A phenylalanine on a β-strand, with glutamates close by on either side, marks this largely acidic site on the head-to-tail joining protein. The binder is an antibody Fv with a heavy chain (HC) and a light chain (LC).

Target sequence: MIGGDDWGVFFDPDDFADSAVWDTQAGEFVEIDGIFEAGREVVLAGDGAGISAIMPVLTVASDSVPATAAQGDDLEVRDKNFRVADLQPDGSGLTRVILERV

Starting binder: VH: EVQLVESGGGLVQPGGSLRLSCAASGFTLSDYIMHWVRQAPGKGLEWVASIRTDRGTTSYADSVKGRFTISADTSKNTAYLQMNSLRAEDTAVYYCARRPLLKIGNYTLLGPMDYWGQGTLVTVSS VL: DIQMTQSPSSLSASVGDRVTITCRASQSFRNAVAWYQQKPGKAPKLLIYSASTLQSGVPSRFSGSRSGTDFTLTISSLQPEDFATYYCQQRGLYSATFGQGTKVEIK

Predicted complex (target, then binder):
């Protein structure tokens, strides 16, 4: 089954209202569906312990994340351009794609 | 064999309307995003509009929003561009082009404009 | 929106010359660049996509490359049929932006 629709127990791609294009540094140009939130509290991996920020997030099915996805990739959603800052799988079959404005 | 055949161009007065057709053969519209791209005489290429028939999604360049409508009839394998409130700056050769949608596992690769029709001339003049 | 600045606007070259055309993207889309060839009175024809991938049926003298936001089309040994106008293109999800074009003339 190519790309079967078992993306976690509660995930249906048709329920995601936002289409995005993900242009990976390795050269994949991919349409992906998700839920975009312009500002969501996230924990930043970095120099400071326990630092959180309000960042744009696209939540997607984990198995729909492009094979070459990485920090630094370009992503367009809602006619705005972003850079992928982090990928945070949540253990439920979803991945939060943490974005920063470019 | 893939073919895209545009028709419906012609001479029209400012403020008038035209409907362009792009008849496709050799492929199914729902596997592609269909585009209209125009080229004014002596000028470069300018993207105009697109339609993705499997989702019913349309998109338009700012220069044509509110005046042009892209549509498709999948039973005729044909895309259309309804052009209203035409202006002199809309004078151009109008091409249709396709972009493949390729499903790879759980995501969709979006291709380039890999095939173009030969175009139809629209002249907006008094 | 992404702007594509293409240079030069025109150039003159002889058969056998190496020709290089550059596009600069205004924003950091990395590989969604395609190159098209257009001869007078004809539709554009796809040459290269994803910055460097040669379309089927396109001669190997055509190549594409990228460095950051700079994209380059190279014709290694110009042939008589290569005198044409070349366009780069950056793609969005459902939209596209073309460079202004580069006319390659015989001289």
């Amino acid at each position: 089954m190519i790309g079967g629709d078992d993306w976690g127990v509660f995930f249906d791609p048709d329920d995601f209202a936002d289409s995005a294009v993900w242009d990976t540094q390795a050269g994949e140009f991919v349409e992906i569906d998700g839920i975009f939130e312009a500002g969501r509290e996230v924990v930043l991996a970095g120099d400071g312990a326990g630092i959180s920020a309000i960042m744009p997030v696209l939540t997607v099915a984990s198995d729909s994340v492009p094979a070459t996805a990485a920090q630094g990739d370009d992503l367009e959603v809602r006619d705005k351009n972003f850079r992928v800052a982090d990928l945070q799988p949540d253990g439920s079959g979803l991945t939060r794609v943490i974005l920063e404005r470019v | 064999e893939v073919q895209l055949v545009e028709s419906g161009g012609g001479l029209v007065q400012p403020g008038g309307s035209l409907r362009l057709s792009c008849a496709a053969s050799g492929f199914t519209l729902s596997d592609y995003i269909m585009h209209w791209v125009r080229q004014a005489p002596g000028k470069g290429l300018e993207w105009v509009a697109s339609i993705r028939t499997d989702r019913g999604t349309t998109s338009y360049a700012d220069s044509v929003k509110g005046r042009f409508t892209i549509s498709a009839d999948t039973s005729k394998n044909t895309a259309y561009l309804q052009m209203n409130s035409l202006r002199a700056e809309d004078t151009a050769v109008y091409y249709c082009a396709r972009r493949p949608l390729l499903k790879i596992g759980n995501y969709t690769l979006l291709g380039p404009m890999d095939y173009w029709g030969q175009g139809t001339l629209v002249t907006v003049s008094s | 929106d992404i702007q594509m600045t293409q240079s030069p606007s025109s150039l003159s070259a002889s058969v056998g010359d190496r020709v290089t055309i550059t596009c600069r993207a205004s924003q950091s889309f990395r590989n969604a660049v395609a190159w098209y060839q257009q001869k007078p009175g004809k539709a554009p024809k796809l040459l290269i996509y994803s910055a460097s991938t040669l379309q089927s049926g396109v001669p190997s003298r055509f190549s594409g490359s990228r460095s950051g936001t700079d994209f380059t089309l190279t014709i290694s040994s110009l042939q008589p049929e290569d005198f044409a106008t070349y366009y780069c293109q950056q793609r969005g999800l459902y939209s596209a932006t073309f460079g202004q074009g580069t006319k390659v003339e015989i001289k």

Numbering runs sequentially along each chain, not by an antibody scheme. All structures are models, and all binding outcomes are predictions drawn from them.

At the start, HC CDR-H3 pairs its backbone with target Phe29 and Glu31. HC Arg52 and Arg55 form salt bridges with target Glu31, while LC CDR-L1 lies across target Asp23 and Asp74. Each step mutates the baseline, the best design so far.

## Step 1: positions 110 and 32

Benchmarked against the baseline, the HC L110I, LC A32V variant ranks far lower for predicted binding. HC Leu110 and LC Ala32 both rest against target Phe29, and their backbones hydrogen-bond to target Phe29 and Asp23, respectively. Both replacements branch near the backbone, but the variant yields no reliable model to explain the loss.

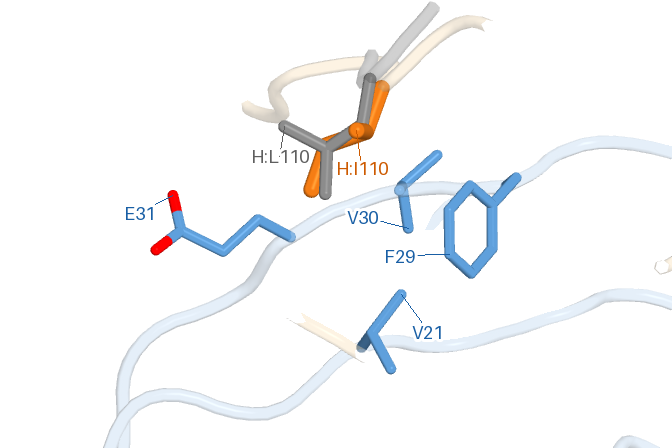
HC L110I beside target Phe29 and Glu31, with the old side chain gray, the new one orange and target residues blue. The close-ups each come from a single predicted structure, whose polar contacts are dashed; some don't hold up in repeat predictions, and the text doesn't count them.

## Step 2: positions 99 and 106

Under HC R99V and HC N106G, predicted affinity moves upward. HC Arg99 only grazes target Phe29, and valine makes no lasting contact. HC Gly106 trades asparagine's contacts with target Asp63 and Ser64 for a backbone-to-backbone hydrogen bond with Asp63, and HC Tyr107 now reaches Ser64. Glycine may let CDR-H3 settle closer, though neither mutation is isolated. Both carry forward.

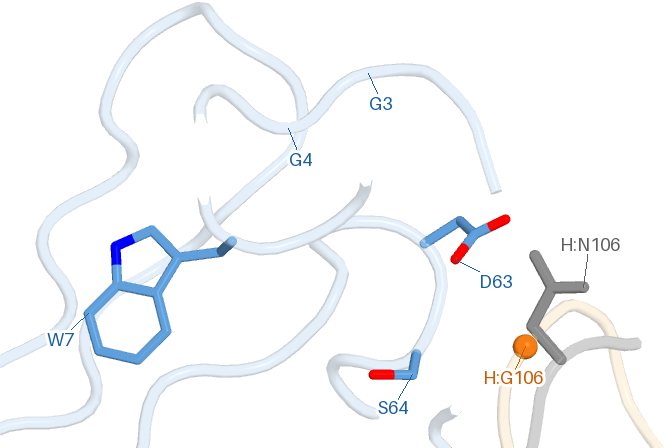
HC N106G near target Asp63 and Ser64.

## Step 3: positions 30 and 94

Against the target, the LC R30Y, LC Y94P variant is predicted to perform far worse than the baseline. Tyrosine cannot replace LC Arg30's salt bridge to target Glu76, nor proline LC Tyr94's hydrogen bond to target Glu31. The variant's placement is uncertain.

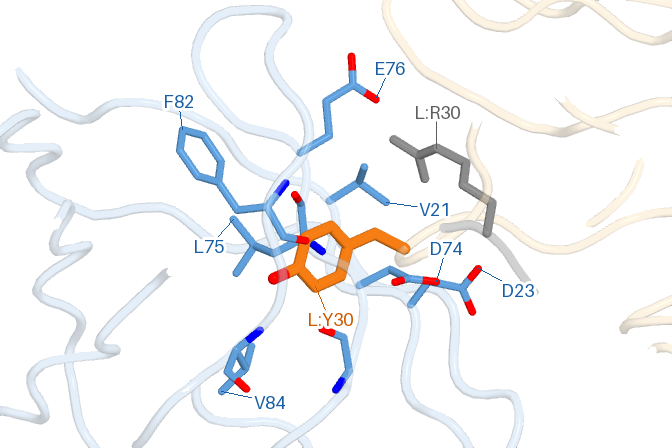
LC R30Y, laid onto the earlier pose, near target Asp74 and Glu76.

## Step 4: positions 108, 110 and 91

If HC T108I, HC L110Y and LC R91L go ahead, the baseline is expected to remain by far the better binder. HC Thr108 and Leu110 pair with the target strand, and LC Arg91 leans on target Phe29. Added bulk could disturb that pairing, but no dependable pose emerges.

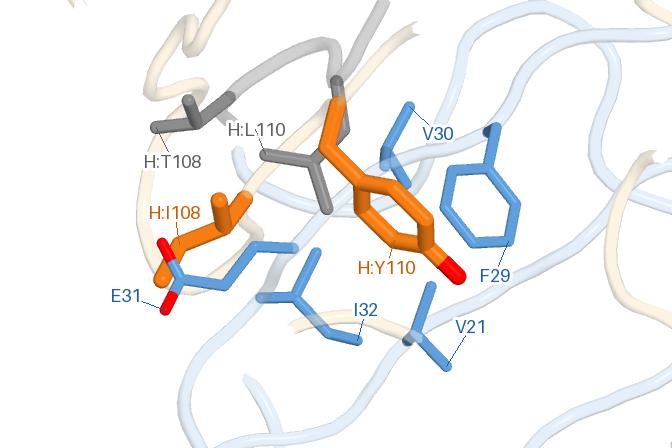
HC L110Y and T108I, laid onto the earlier pose, along target Phe29 to Ile32.

## Step 5: positions 106 and 93

The HC G106S, LC L93E variant ranks far below the baseline for predicted binding. LC Leu93 covers target Ser19, Val21 and Glu31, where glutamate would bring like charges together. Serine may also hinder HC Gly106's approach to target Asp63. Without a trustworthy model, both remain inferences.

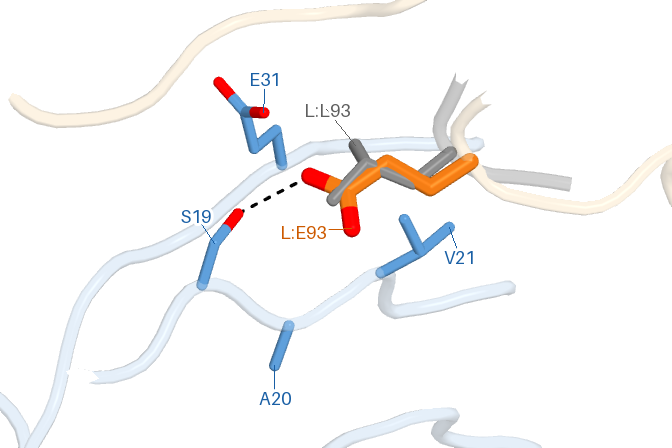
LC L93E near target Ser19, Val21 and Glu31.

## Step 6: positions 109 and 94

Under HC L109P and LC Y94D, computed affinity moves downward. HC Leu109 lies against target Glu28 and Val30, whereas proline only brushes Phe29 and Val30. LC Asp94 gives up tyrosine's hydrogen bond to target Glu31. At target Asp23, LC Asn31 gains a hydrogen bond and LC Ala32 loses one. Proline may distort the paired strand, but blame cannot be assigned.

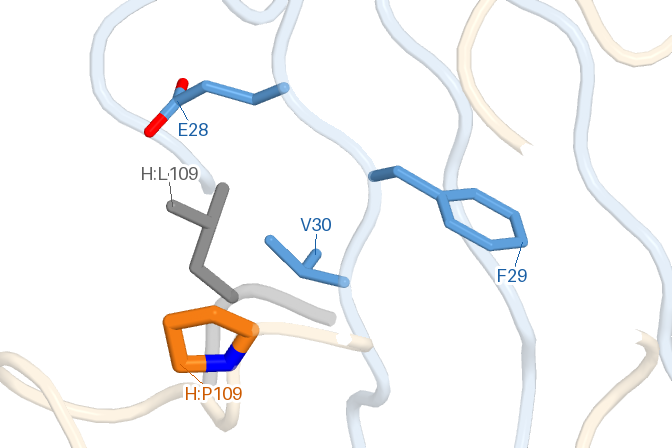
HC L109P beside target Glu28, Phe29 and Val30.

## Step 7: positions 109 and 92

The HC L109G, LC G92F variant is predicted to perform far worse than the baseline. Glycine removes the HC side chain that meets target Glu28 and Val30. Phenylalanine adds a nonpolar ring to CDR-L3, where LC Gly92 skims target Phe29 and Glu76. The complex cannot be modeled with confidence.

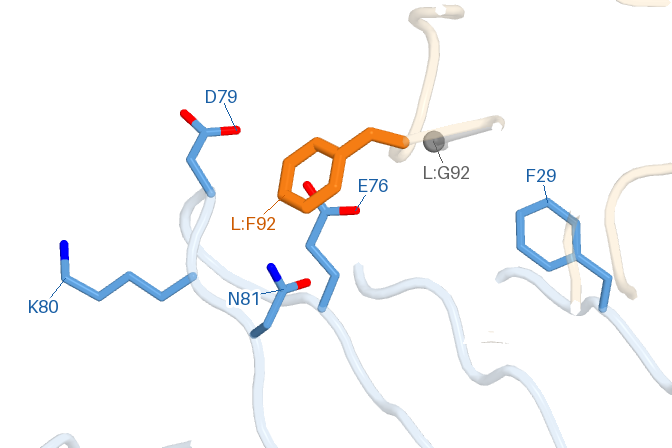
LC G92F, laid onto the earlier pose, near target Phe29, Glu76 and Asn81.

## Step 8: positions 106 and 93

With HC G106A and LC L93V, the baseline is expected to remain much the better binder. Alanine adds a methyl group where the HC backbone meets target Asp63, and valine shortens the LC's reach toward target Val21. Either could matter, and no convincing pose separates them.

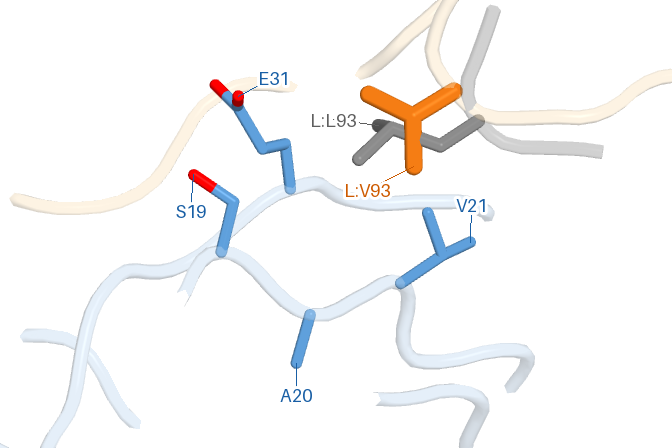
LC L93V near target Ser19, Val21 and Glu31.

## Step 9: positions 106 and 29

Benchmarked against the baseline, HC G106R with LC F29G ranks far lower for predicted binding. Glycine removes the LC ring that touches target Asp74, Arg83 and Val102. Arginine could complement target Asp63 in charge, but may be too bulky there. The binding geometry is unresolved.

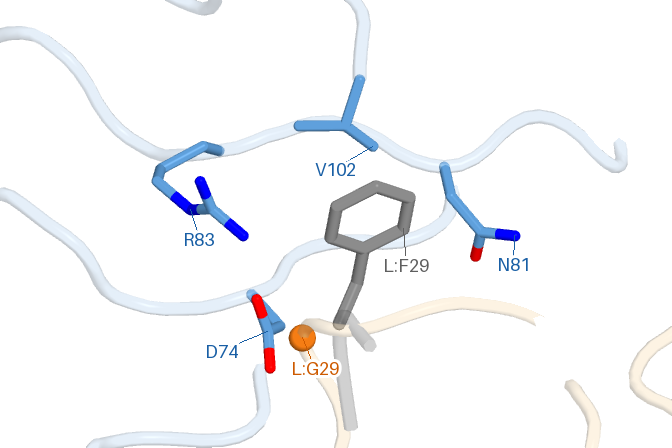
LC F29G, laid onto the earlier pose, near target Asp74, Arg83 and Val102.

## Step 10: positions 29 and 32

Under LC F29N and LC A32R, predicted affinity falls sharply. Asparagine offers little nonpolar surface to target Val102, and arginine may crowd the space LC Ala32 occupies beside target Phe29. No reliable structure confirms either idea.

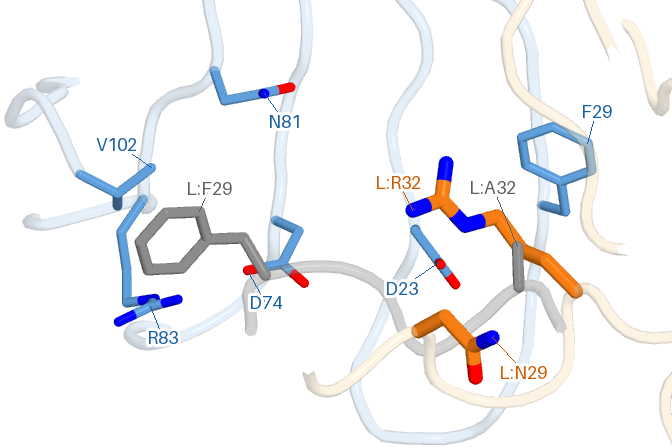
LC A32R and F29N near target Asp23, Phe29 and Val102.

## Step 11: positions 110 and 32

The HC L110F, LC A32R variant is predicted to perform worse than the baseline. Both mutations enlarge side chains that already touch target Phe29. Crowding is plausible, although the pose is too uncertain to show it.

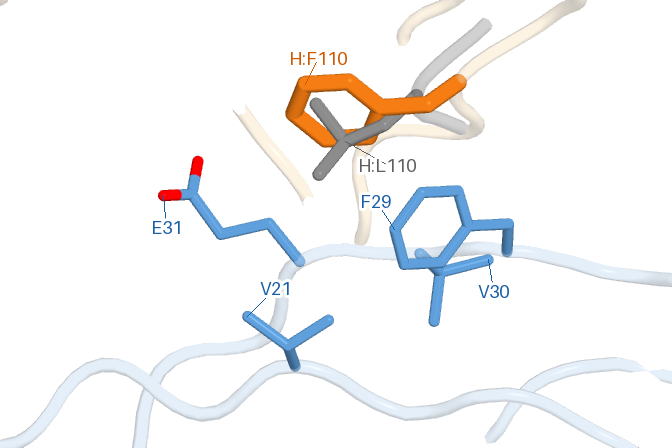
HC L110F beside target Phe29 and Glu31.

## Step 12: positions 109 and 92

If HC L109E and LC G92R go ahead, the baseline is expected to be outperformed. Where glycine hardly reaches the target, LC Arg92 forms a salt bridge with Glu76 and hydrogen bonds to Asn81 and the Asp79 backbone. HC Glu109 keeps leucine's contact with target Val30 but leaves Glu28. LC Asn31 gains a hydrogen bond to target Asp23, while HC Arg55 loses one to Ser19. Charge complementarity is a likely contributor, though not isolated. Both mutations carry forward.

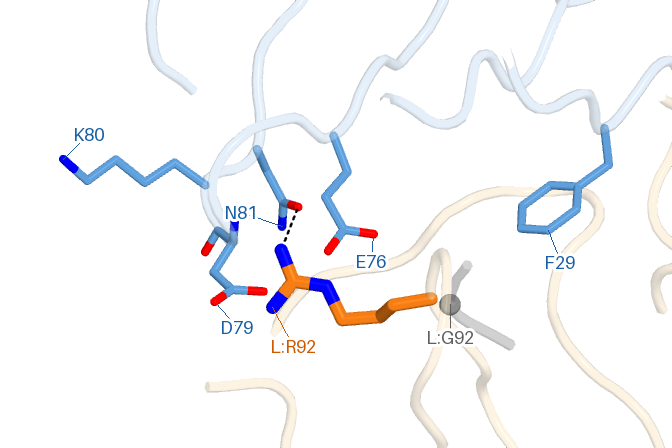
LC G92R near target Glu76, Asp79 and Asn81.

## Step 13: positions 31 and 91

The LC N31Q, LC R91W variant ranks far below the baseline for predicted binding. The longer LC Gln31 loses asparagine's side-chain hydrogen bonds to target Asp23 and the Thr24 backbone, bonding to the Gly27 backbone instead. LC Trp91 still meets target Phe29, but removes a positive charge that may suit this acidic surface.

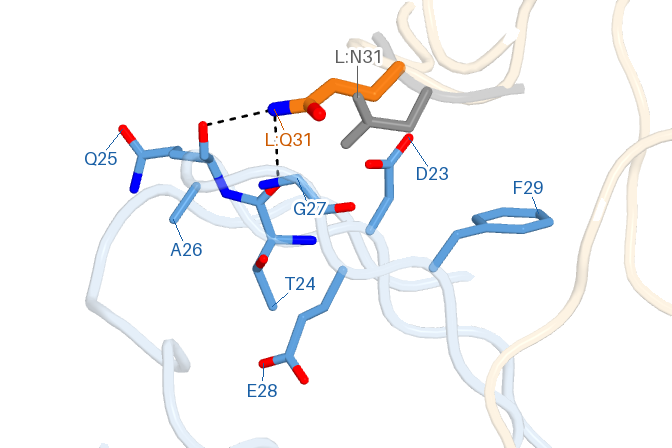
LC N31Q beside target Asp23, Thr24 and Gly27.

## Step 14: positions 52, 30 and 31

Under HC R52K, LC R30Q and LC N31L, computed affinity drops steeply. Lysine keeps the charge facing target Glu31 but offers fewer hydrogen-bonding options. Glutamine cannot retain LC Arg30's current salt bridge to target Asp74, and leucine cannot supply LC Asn31's side-chain hydrogen bonds. No credible pose is available.

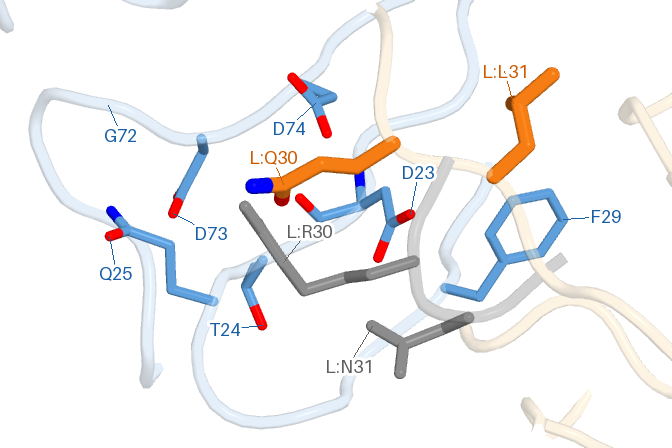
LC N31L and R30Q, laid onto the earlier pose, near target Asp23 and Asp74.

## Step 15: positions 110, 32 and 94

Against the target, the HC L110I, LC A32V, LC Y94D variant is predicted to perform better than the baseline. HC Ile110 keeps leucine's contacts and adds target Val30. LC Val32 touches target Asp23 as well as Phe29, while LC Asp94 gives up Glu31. HC Gly106 and Tyr107 gain contacts with target Ser64 and Ile32, respectively, though HC Glu109 loses Val30 and LC Gln27 loses Asn81.

All three mutations carry forward. Each appeared in a losing variant in step 1 or 6, so their value seems to depend on the surrounding sequence.

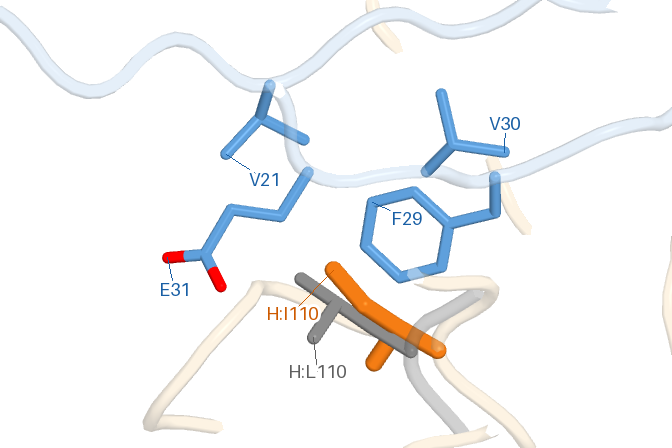
HC L110I beside target Phe29, Val30 and Glu31.

## Step 16: positions 52, 29 and 31

With HC R52H, LC F29V and LC N31H, the baseline is expected to remain far the better binder. HC His52 reduces the salt bridge with target Glu31 to a hydrogen bond, and LC Val29 loses target Asn81 and Val102. LC His31 bonds to target Asp23, which asparagine no longer holds, but LC Arg30 loses its salt bridges to Asp23 and Glu76. These losses probably outweigh the gain.

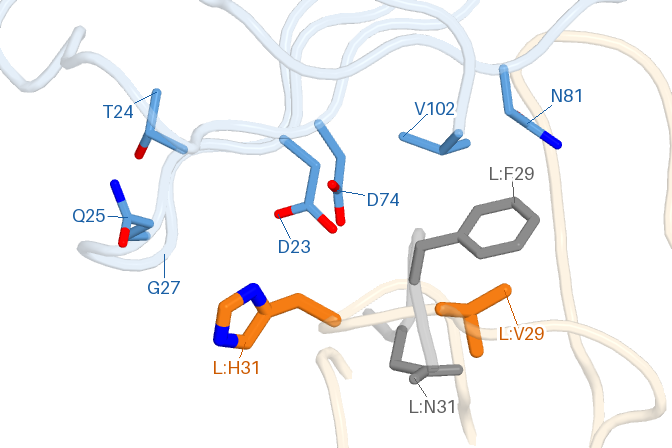
LC N31H and F29V near target Asp23, Asn81 and Val102.

## Step 17: positions 107 and 30

Benchmarked against the baseline, HC Y107P with LC R30K ranks far lower for predicted binding. HC Tyr107 hydrogen-bonds to target Glu28 and spans Val30, Ile32 and Ser64 to Pro66, whereas proline retains only Val30 and Ser64. LC Lys30 loses arginine's salt bridges despite its equal charge. The binder shifts, and HC Gly106 loses its backbone bonds.

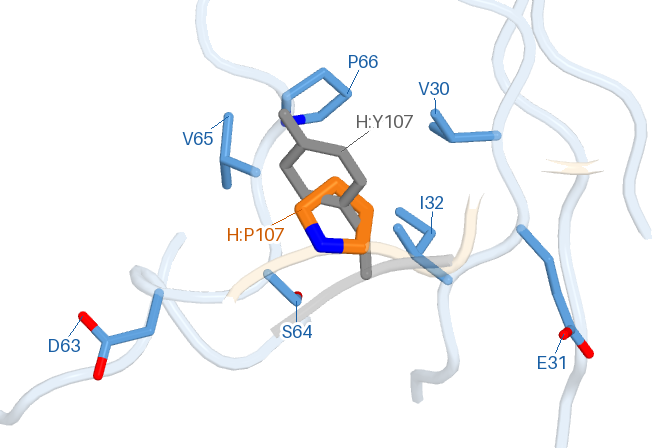
HC Y107P near target Val30, Ile32, Ser64 and Pro66.

## The resulting design

The best design comes from step 15 and combines HC R99V, N106G, L109E and L110I with LC A32V, G92R and Y94D. Its predicted binding is far better than the start's, with moderate confidence in the interface.

Final binder: VH: EVQLVESGGGLVQPGGSLRLSCAASGFTLSDYIMHWVRQAPGKGLEWVASIRTDRGTTSYADSVKGRFTISADTSKNTAYLQMNSLRAEDTAVYYCARVPLLKIGGYTEIGPMDYWGQGTLVTVSS VL: DIQMTQSPSSLSASVGDRVTITCRASQSFRNVVAWYQQKPGKAPKLLIYSASTLQSGVPSRFSGSRSGTDFTLTISSLQPEDFATYYCQQRRLDSATFGQGTKVEIK

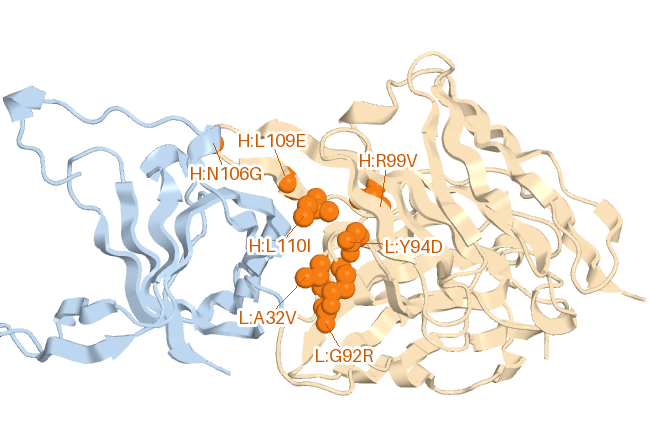
The whole final complex, with the target pale blue, the binder pale orange and side chains that differ from the start as orange spheres.

## What the target wants

The predictions favor CDR-H3 backbone pairing with target Phe29 and Glu31 through HC positions 110 and 108, preceded by glycine at HC 106 and a broad aromatic at HC 107. Around target Phe29, they favor aliphatic side chains at HC 110 and LC 32, alongside LC Arg91. LC Phe29 and Leu93 cover the nonpolar target residues Val102 and Val21.

The acidic patches appear to suit arginine: HC 52 and 55 at target Glu31, and LC 30 at target Asp23 and Glu76. LC Arg92 arrives with a predicted gain, though its contacts are not evident in the final model.

The predictions disfavor replacing these arginines, even with lysine, shrinking LC Phe29 or Leu93, enlarging HC Gly106, crowding target Phe29, or placing proline at HC 107 or 109. Every step combines mutations, so each preference remains an inference, and a rejected mutation may fare differently on another baseline.